# A minibinder against a bacterial MPN domain-containing protein

The site on this bacterial MPN domain-containing protein posed a problem of mixed chemistry. Its helices presented nonpolar side chains among charged ones, so a binder had to cover greasy surface without stranding polar groups away from water. The starting design was a three-helix minibinder of 63 residues. All structures and binding outcomes here were computed, not measured.

Target: MPRRREHSPYQLPLELGRPAHEPTSVYRALLENLATPQETSRFVRVVPEEVVVRSPADAAAHLLRRIFTPLEQLDQEELWVLLFSTRQRLTHEVLLYRGTLDSVPIRPAEAFKEAVRVNAAAILLAHNHPSGDPAPSSQDVQLTEVVGQAGRLLSIPLLDHLVIGHGRWVSLREQGLALKGR

Starting design: MSKYEEVKKKAKELSDEELDLLFNEIDIFMFYNGPDEDGDEDEKKEFEEKLFEFVMEFFKKYL

A model of the two together, with the target as the first chain:
Amino acid sequence: MPRRREHSPYQLPLELGRPAHEPTSVYRALLENLATPQETSRFVRVVPEEVVVRSPADAAAHLLRRIFTPLEQLDQEELWVLLFSTRQRLTHEVLLYRGTLDSVPIRPAEAFKEAVRVNAAAILLAHNHPSGDPAPSSQDVQLTEVVGQAGRLLSIPLLDHLVIGHGRWVSLREQGLALKGR
Amino acid sequence: MSKYEEVKKKAKELSDEELDLLFNEIDIFMFYNGPDEDGDEDEKKEFEEKLFEFVMEFFKKYL
């Protein structure tokens, strides 16, 4: 019989143990999936033209033209990762998740799987709000901080997180809501 | 900086299954050991060093 748990991703490292205190609110959304395997089915798309992103406005324009279009017809939240070969040159678009972000745990470090494979220099997160209101939720802020921490470890910085509404968007970095001091 | 580039290089050497495992382990580690939302820069730096050491131990097991 094969040994099913010898390489289980859902077994906690014994040497670290569990902390004695409650988990921080930044990581609370991960609690429900601590031991549950999650099959990730990624949609990865190469950007076929040279796209240079120098600002959140450049990123938002690209997202509205190519990803969140037609925007008013999107009825679910979609979380996308933009991959950059330099700090400014966009090369790949990755659909990480579709559905309600509040109700399905996102595994923040998995945002980097494709970035590692293509040797990306940086990433950017983006998602839409079907309501049209781009105001970030507390979960959006928490996700951004956790992904930012994983990015520092992997030397693939998270440049920003954009929330796309109808005719409006918010940059969490520009609003001072996340990635402070980065 | 060069030590984090080493992490990136080693992660590229993993199989797809090992990389999925690494990311799950990172997420679990961050869940249990992550700094408080209002933690100061010293707490954040200490956490980053612990995470680095944890990931290097992962690489010793799988590479």

Each variant was built on, and compared with, the best design up to that point, called the working design.

## The start of the binder's second helix

The first variant changed binder Asp20 to Glu, Lys44 to Glu and Lys61 to Arg. Asp20 had formed a salt bridge with target Lys113, near the like-charged Glu110, while neither lysine had a lasting contact. The variant was classified as strongly affinity-reducing in the prediction and was dropped. It could not be placed reliably on the target. A longer acid may have fitted poorly between those charges, but no substitution was isolated.

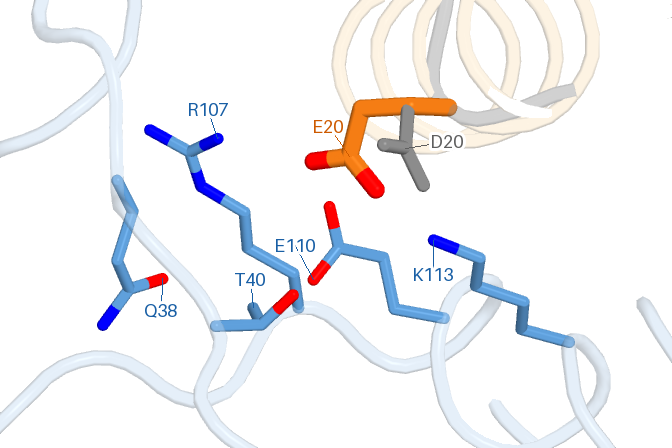
Asp20 to Glu, overlaid on the earlier pose near target Glu110 and Lys113, with the old side chain gray, the new one orange and the target blue. Dashes in these pictures mark polar contacts in a single prediction; only those that persist from model to model count as bonds in the text.

Binder Leu19, which rested against target Val116, was changed to Gln. There was reason to expect much weaker binding, and Leu19 stayed. No dependable complex emerged, plausibly because an amide is costly to bury against valine.

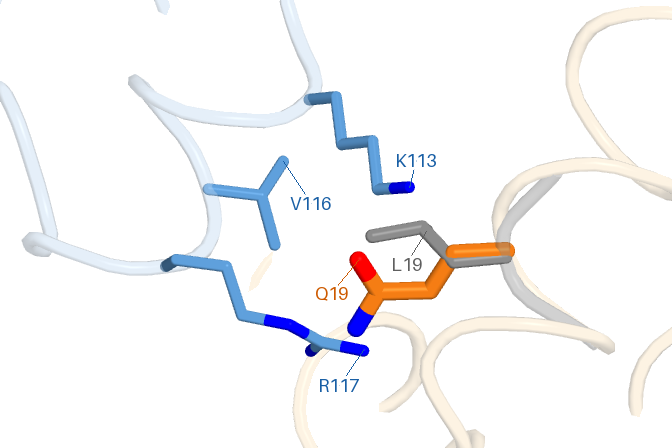
Leu19 to Gln, overlaid on the earlier pose near target Lys113, Val116 and Arg117.

## The first helix and the loop after the second

Binder Val7, which lay against target Leu153 and Leu154, was changed to Ser. With this applied, binding was presumably reduced, so Val7 remained. The placement became uncertain. A small hydroxyl side chain probably covered the leucines poorly.

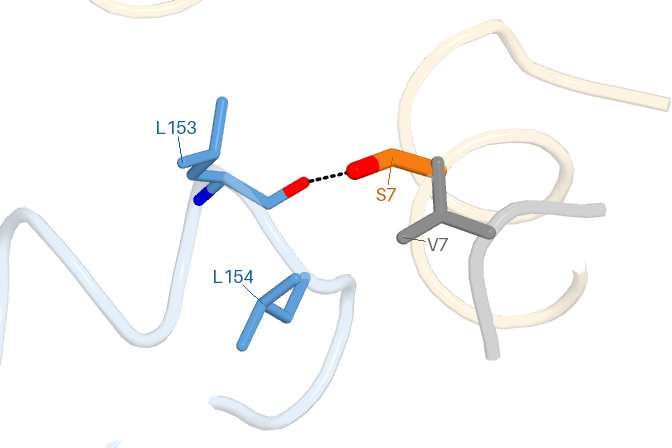
Val7 to Ser, with target Leu153 and Leu154.

Next, binder Glu37 was changed to Arg. This loop residue had hydrogen-bonded to target Ser25 and touched Val26. The predicted classification was affinity-neutral, and the working design stood. The binder moved, and the arginine only grazed target Val141 and Gln142, suggesting that the glutamate's contacts were dispensable.

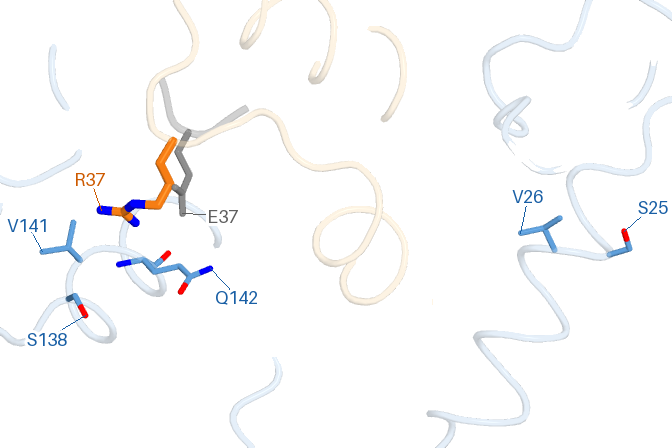
Glu37 to Arg, with target Ser25, Val26, Val141 and Gln142.

Binder Lys12, which only brushed target Val116, Arg117 and Asn119, was changed to Gln. There was reason to expect much stronger binding, and this became the working design. Gln12 lay against Val116 and hydrogen-bonded to its backbone and to Asn119, while its own backbone bonded to Arg117. The neutral amide probably suited these partners better than a positive charge beside an arginine. Elsewhere, binder Asp20 lost its close fit against target Lys113, and binder Phe23 left target Leu154.

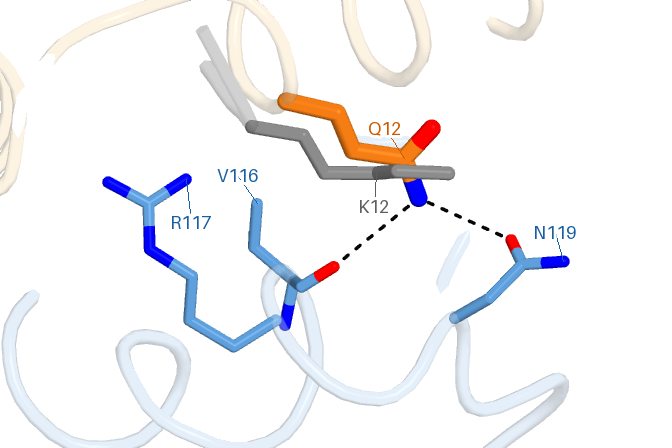
Lys12 to Gln, with target Val116, Arg117 and Asn119.

## Along the second helix and its neighbors

Binder Tyr32, which leaned on target Arg18 and Pro19, was changed to Trp. With this applied, binding was presumably far weaker, and Tyr32 was retained. The model found no convincing arrangement. The larger indole may not have fitted, or the hydroxyl may have been missed.

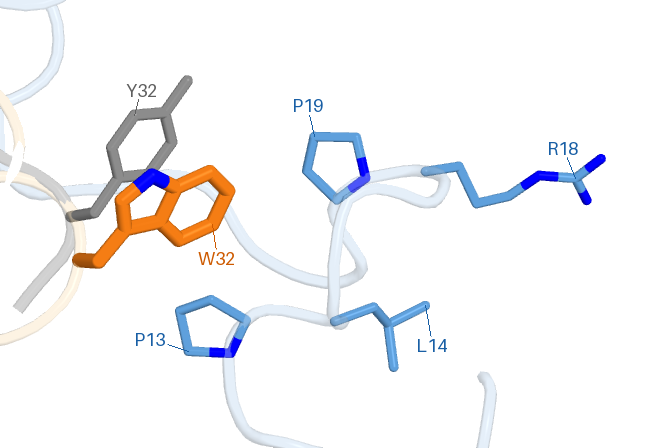
Tyr32 to Trp, with target Pro13, Leu14, Arg18 and Pro19.

Another variant changed binder Phe23 to Tyr, Ile26 to Gln and Asn33 to Tyr. Phe23 had contacted target Ala109, Glu110, Phe112 and Lys113; Ile26 had met Ala109 and Leu153; and Asn33 had skimmed Gly17 and Pro19. The set was predicted to be strongly affinity-reducing and was discarded. No reliable complex formed in the model. Polar groups at positions 23 and 26 may have been hard to bury, though the individual effects were unresolved.

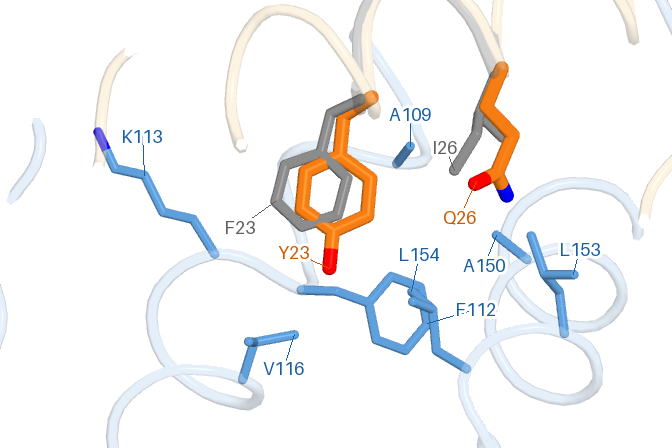
Phe23 to Tyr and Ile26 to Gln, overlaid on the earlier pose near target Ala109, Phe112, Lys113 and Leu153.

Binder Asn24 to Tyr was then combined with Lys44 to Arg and Lys50 to Arg. Asn24 had lightly touched target Arg107, Lys44 had sat near the similarly charged Arg182, and Lys50 had no persistent partner. There was reason to expect stronger binding, and all three were carried forward. Tyr24 and binder Ile28 now reached target Leu34, while binder Met30 and Glu48 engaged target Gln149. The arginines gained no partners. Added nonpolar contact may have helped, but the gain belonged to the set.

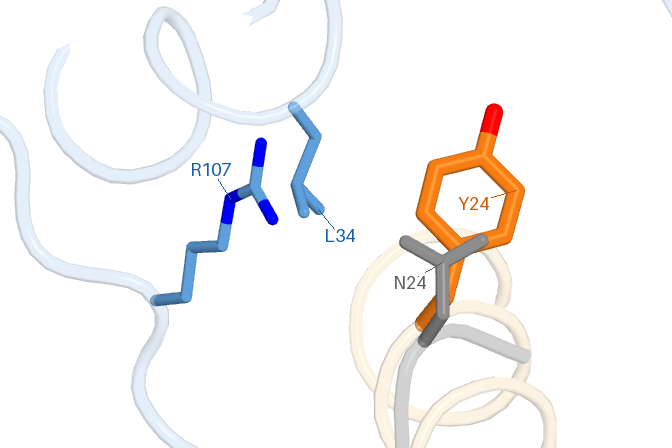
Asn24 to Tyr, with target Leu34 and Arg107.

On the first helix, binder Lys8 was changed to Asn. The lysine had lain along target Asn119 and Ile156, hydrogen-bonding to Asn119 and the Ala120 backbone. With this applied, binding was presumably reduced, so Lys8 stayed. Asn8 bonded instead to the target Leu154 backbone, and the binder shifted. Despite some new contacts, hydrogen bonds from binder Glu5 to target Ser155 and from binder Gln12 to the target Val116 backbone disappeared. Asparagine probably lacked the necessary reach.

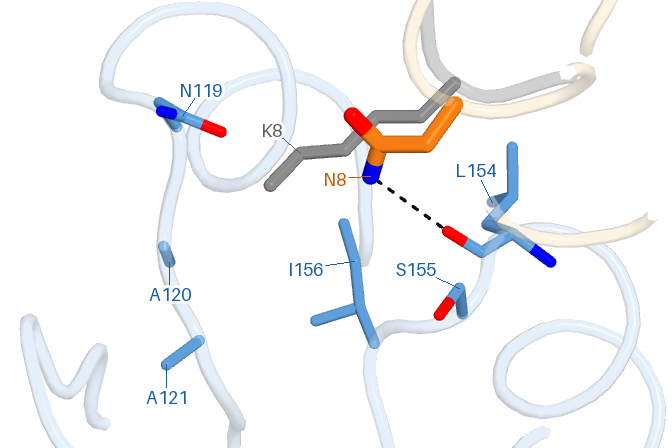
Lys8 to Asn, with target Asn119, Ala120, Leu154 and Ile156.

Binder Phe23, still against target Ala109, Glu110, Phe112 and Lys113, was changed to Leu. The predicted classification was affinity-enhancing, and this became the working design. Leu23 touched just Ala109 and Lys113, but the binder resettled, bringing its Leu19 against target Lys113 and Arg117, and its Asp20 against Lys113. Binder Tyr4 and Glu5 eased away from target Ser155, and binder Tyr24 left target Leu34. A smaller, still nonpolar side chain may have let the helix seat better.

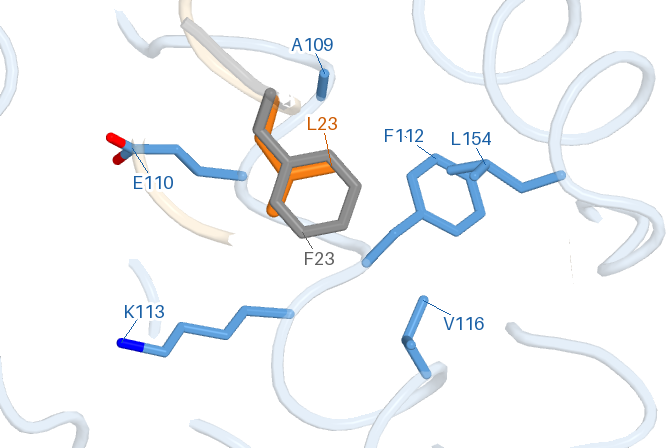
Phe23 to Leu, with target Ala109, Glu110, Phe112 and Lys113.

## The second and third helices and the connecting surface

The next variant changed binder Glu18 to Gln, Leu21 to Glu and Tyr62 to Asn. Glu18 and Tyr62 had grazed target Arg3 and Arg4, respectively, and Leu21 had no regular partner. There was reason to expect neither stronger nor weaker binding, and the set was not adopted. The binder moved, but none of the new residues held a contact, consistent with peripheral positions.

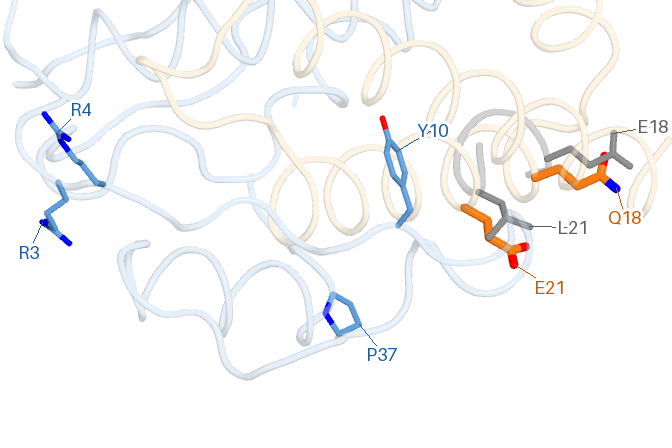
Leu21 to Glu and Glu18 to Gln, with target Arg3, Arg4, Tyr10 and Pro37.

Binder Met30 to Ile was tried with Lys61 to Glu and Tyr62 to Asn. Met30 had touched target Tyr27, Val146 and Gln149, Lys61 had been free, and Tyr62 had brushed Arg4. With these applied, binding was presumably maintained, and the working design stood. Ile30 kept Val146 and Gln149 but lost Tyr27, Glu61 formed a salt bridge with target Arg5, and Asn62 skimmed Arg3. The effects may have been small or may have cancelled.

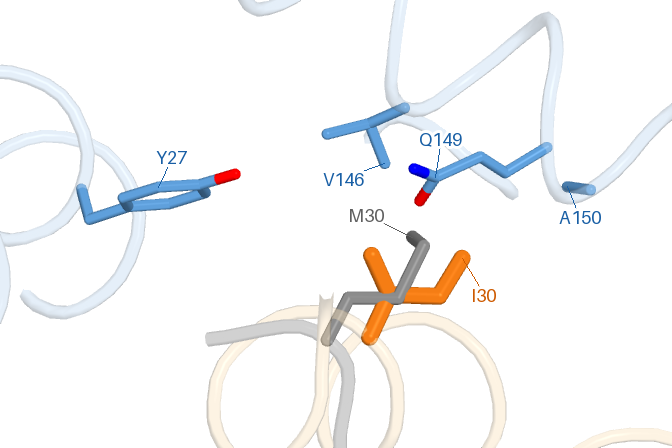
Met30 to Ile, with target Tyr27, Val146, Gln149 and Ala150.

Binder Glu48, which touched target Gln149 and paired with Arg152, was changed to Gln. The prediction classified this as affinity-neutral, and Glu48 remained. Gln48 hydrogen-bonded to Gln149 as the binder shifted, its Met30 reaching target Ala150 and its Arg44 leaving target Arg182. These changes may have offset the lost salt bridge.

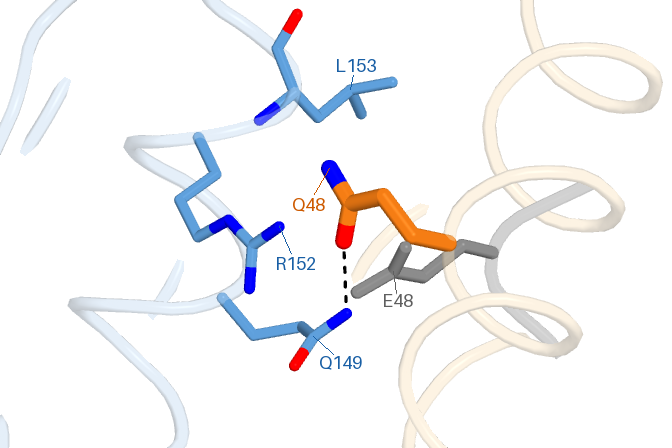
Glu48 to Gln, with target Gln149, Arg152 and Leu153.

Around the binder's first loop, Ala11 was changed to Asp, Ser15 to Leu and Glu17 to Asp. Ala11 had lightly touched target Val116, Arg117 and Leu154; the Ser15 backbone had hydrogen-bonded to Arg117; and Glu17 had grazed Tyr10. There was reason to expect much weaker binding, and the set was rejected. Its placement was unreliable. A charge beside nonpolar residues or a disturbed loop could have been responsible, but neither was tested alone.

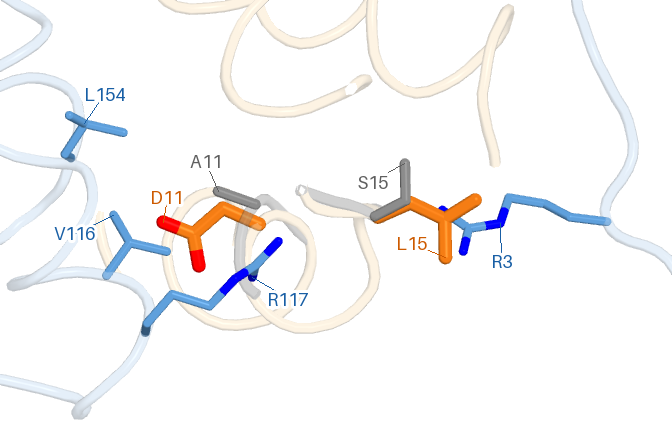
Ala11 to Asp and Ser15 to Leu, overlaid on the earlier pose near target Val116, Arg117 and Leu154.

Binder Lys61, which had no lasting partner, was changed to Glu on its own. With this applied, binding was presumably maintained, and Lys61 stayed. Glu61 only brushed target Glu6, while binder Tyr24 regained target Leu34. The earlier salt bridge to Arg5 did not recur, suggesting a loosely defined edge.

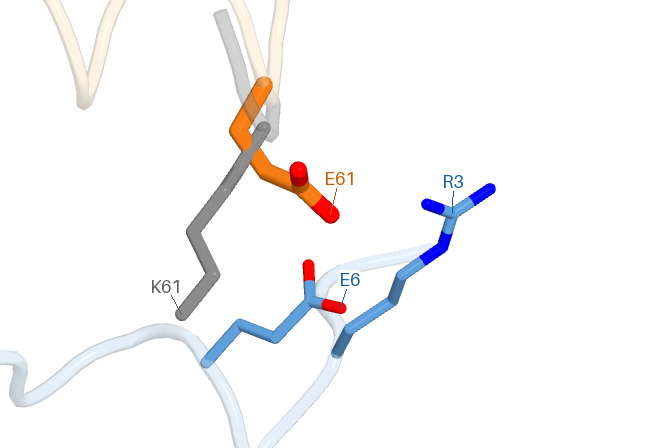
Lys61 to Glu, with target Arg3 and Glu6.

Binder Arg44, near the like charge of target Arg182, was changed back to Lys. The predicted classification was affinity-neutral, and Arg44 was kept. Lys44 held no contact, and a shift brought binder Ile28 onto target Leu34 and binder Phe54 onto target Leu16. Arg44 therefore seemed unlikely to explain the earlier gain from its set.

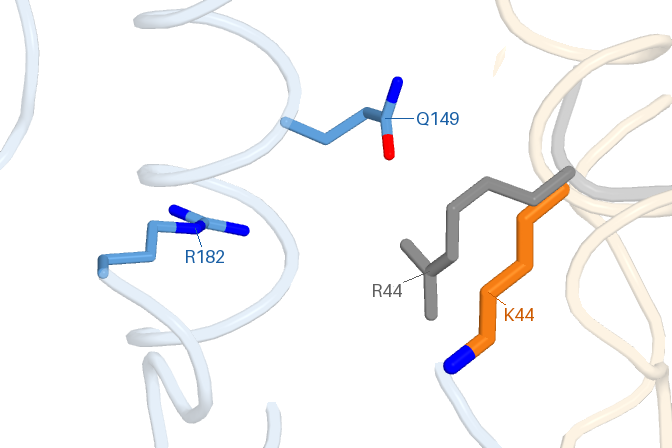
Arg44 to Lys, with target Gln149 and Arg182.

## What the target favored

The best design carried Lys12 to Gln, Phe23 to Leu, Asn24 to Tyr, Lys44 to Arg and Lys50 to Arg. Its interface was confidently modelled, and it was predicted to bind far better than the start.

Final design: MSKYEEVKKKAQELSDEELDLLLYEIDIFMFYNGPDEDGDEDERKEFEERLFEFVMEFFKKYL

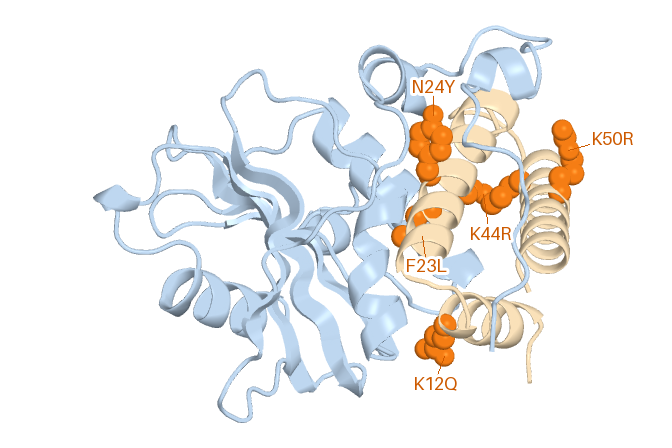
The whole final complex, with the target pale blue, the binder pale orange and the side chains that differ from the start as orange spheres.

The predictions favored nonpolar cover for target Leu153 and Leu154, supplied by binder Val7 and, around Leu153, by Tyr4, Ile26, Leu51 and Val55. Along the target helix from Ala109 to Arg117, they favored leucine at binder positions 19 and 23, the latter over phenylalanine. Binder Asp16 and Asp20 paired there with target Arg117 and Lys113, although neither was tested alone.

Around target Asn119, the predictions favored hydrogen bonders with sufficient reach: the binder's long Lys8 and neutral Gln12. Against target Pro19, they preferred binder Tyr32 to tryptophan. Single substitutions at binder positions 37, 44, 48 and 61 made little predicted difference. The changes to avoid were polar replacements at 7 and 19, a shorter side chain at 8 and a larger ring at 32, and, less certainly, polar groups at 23 and 26 or a charge at 11.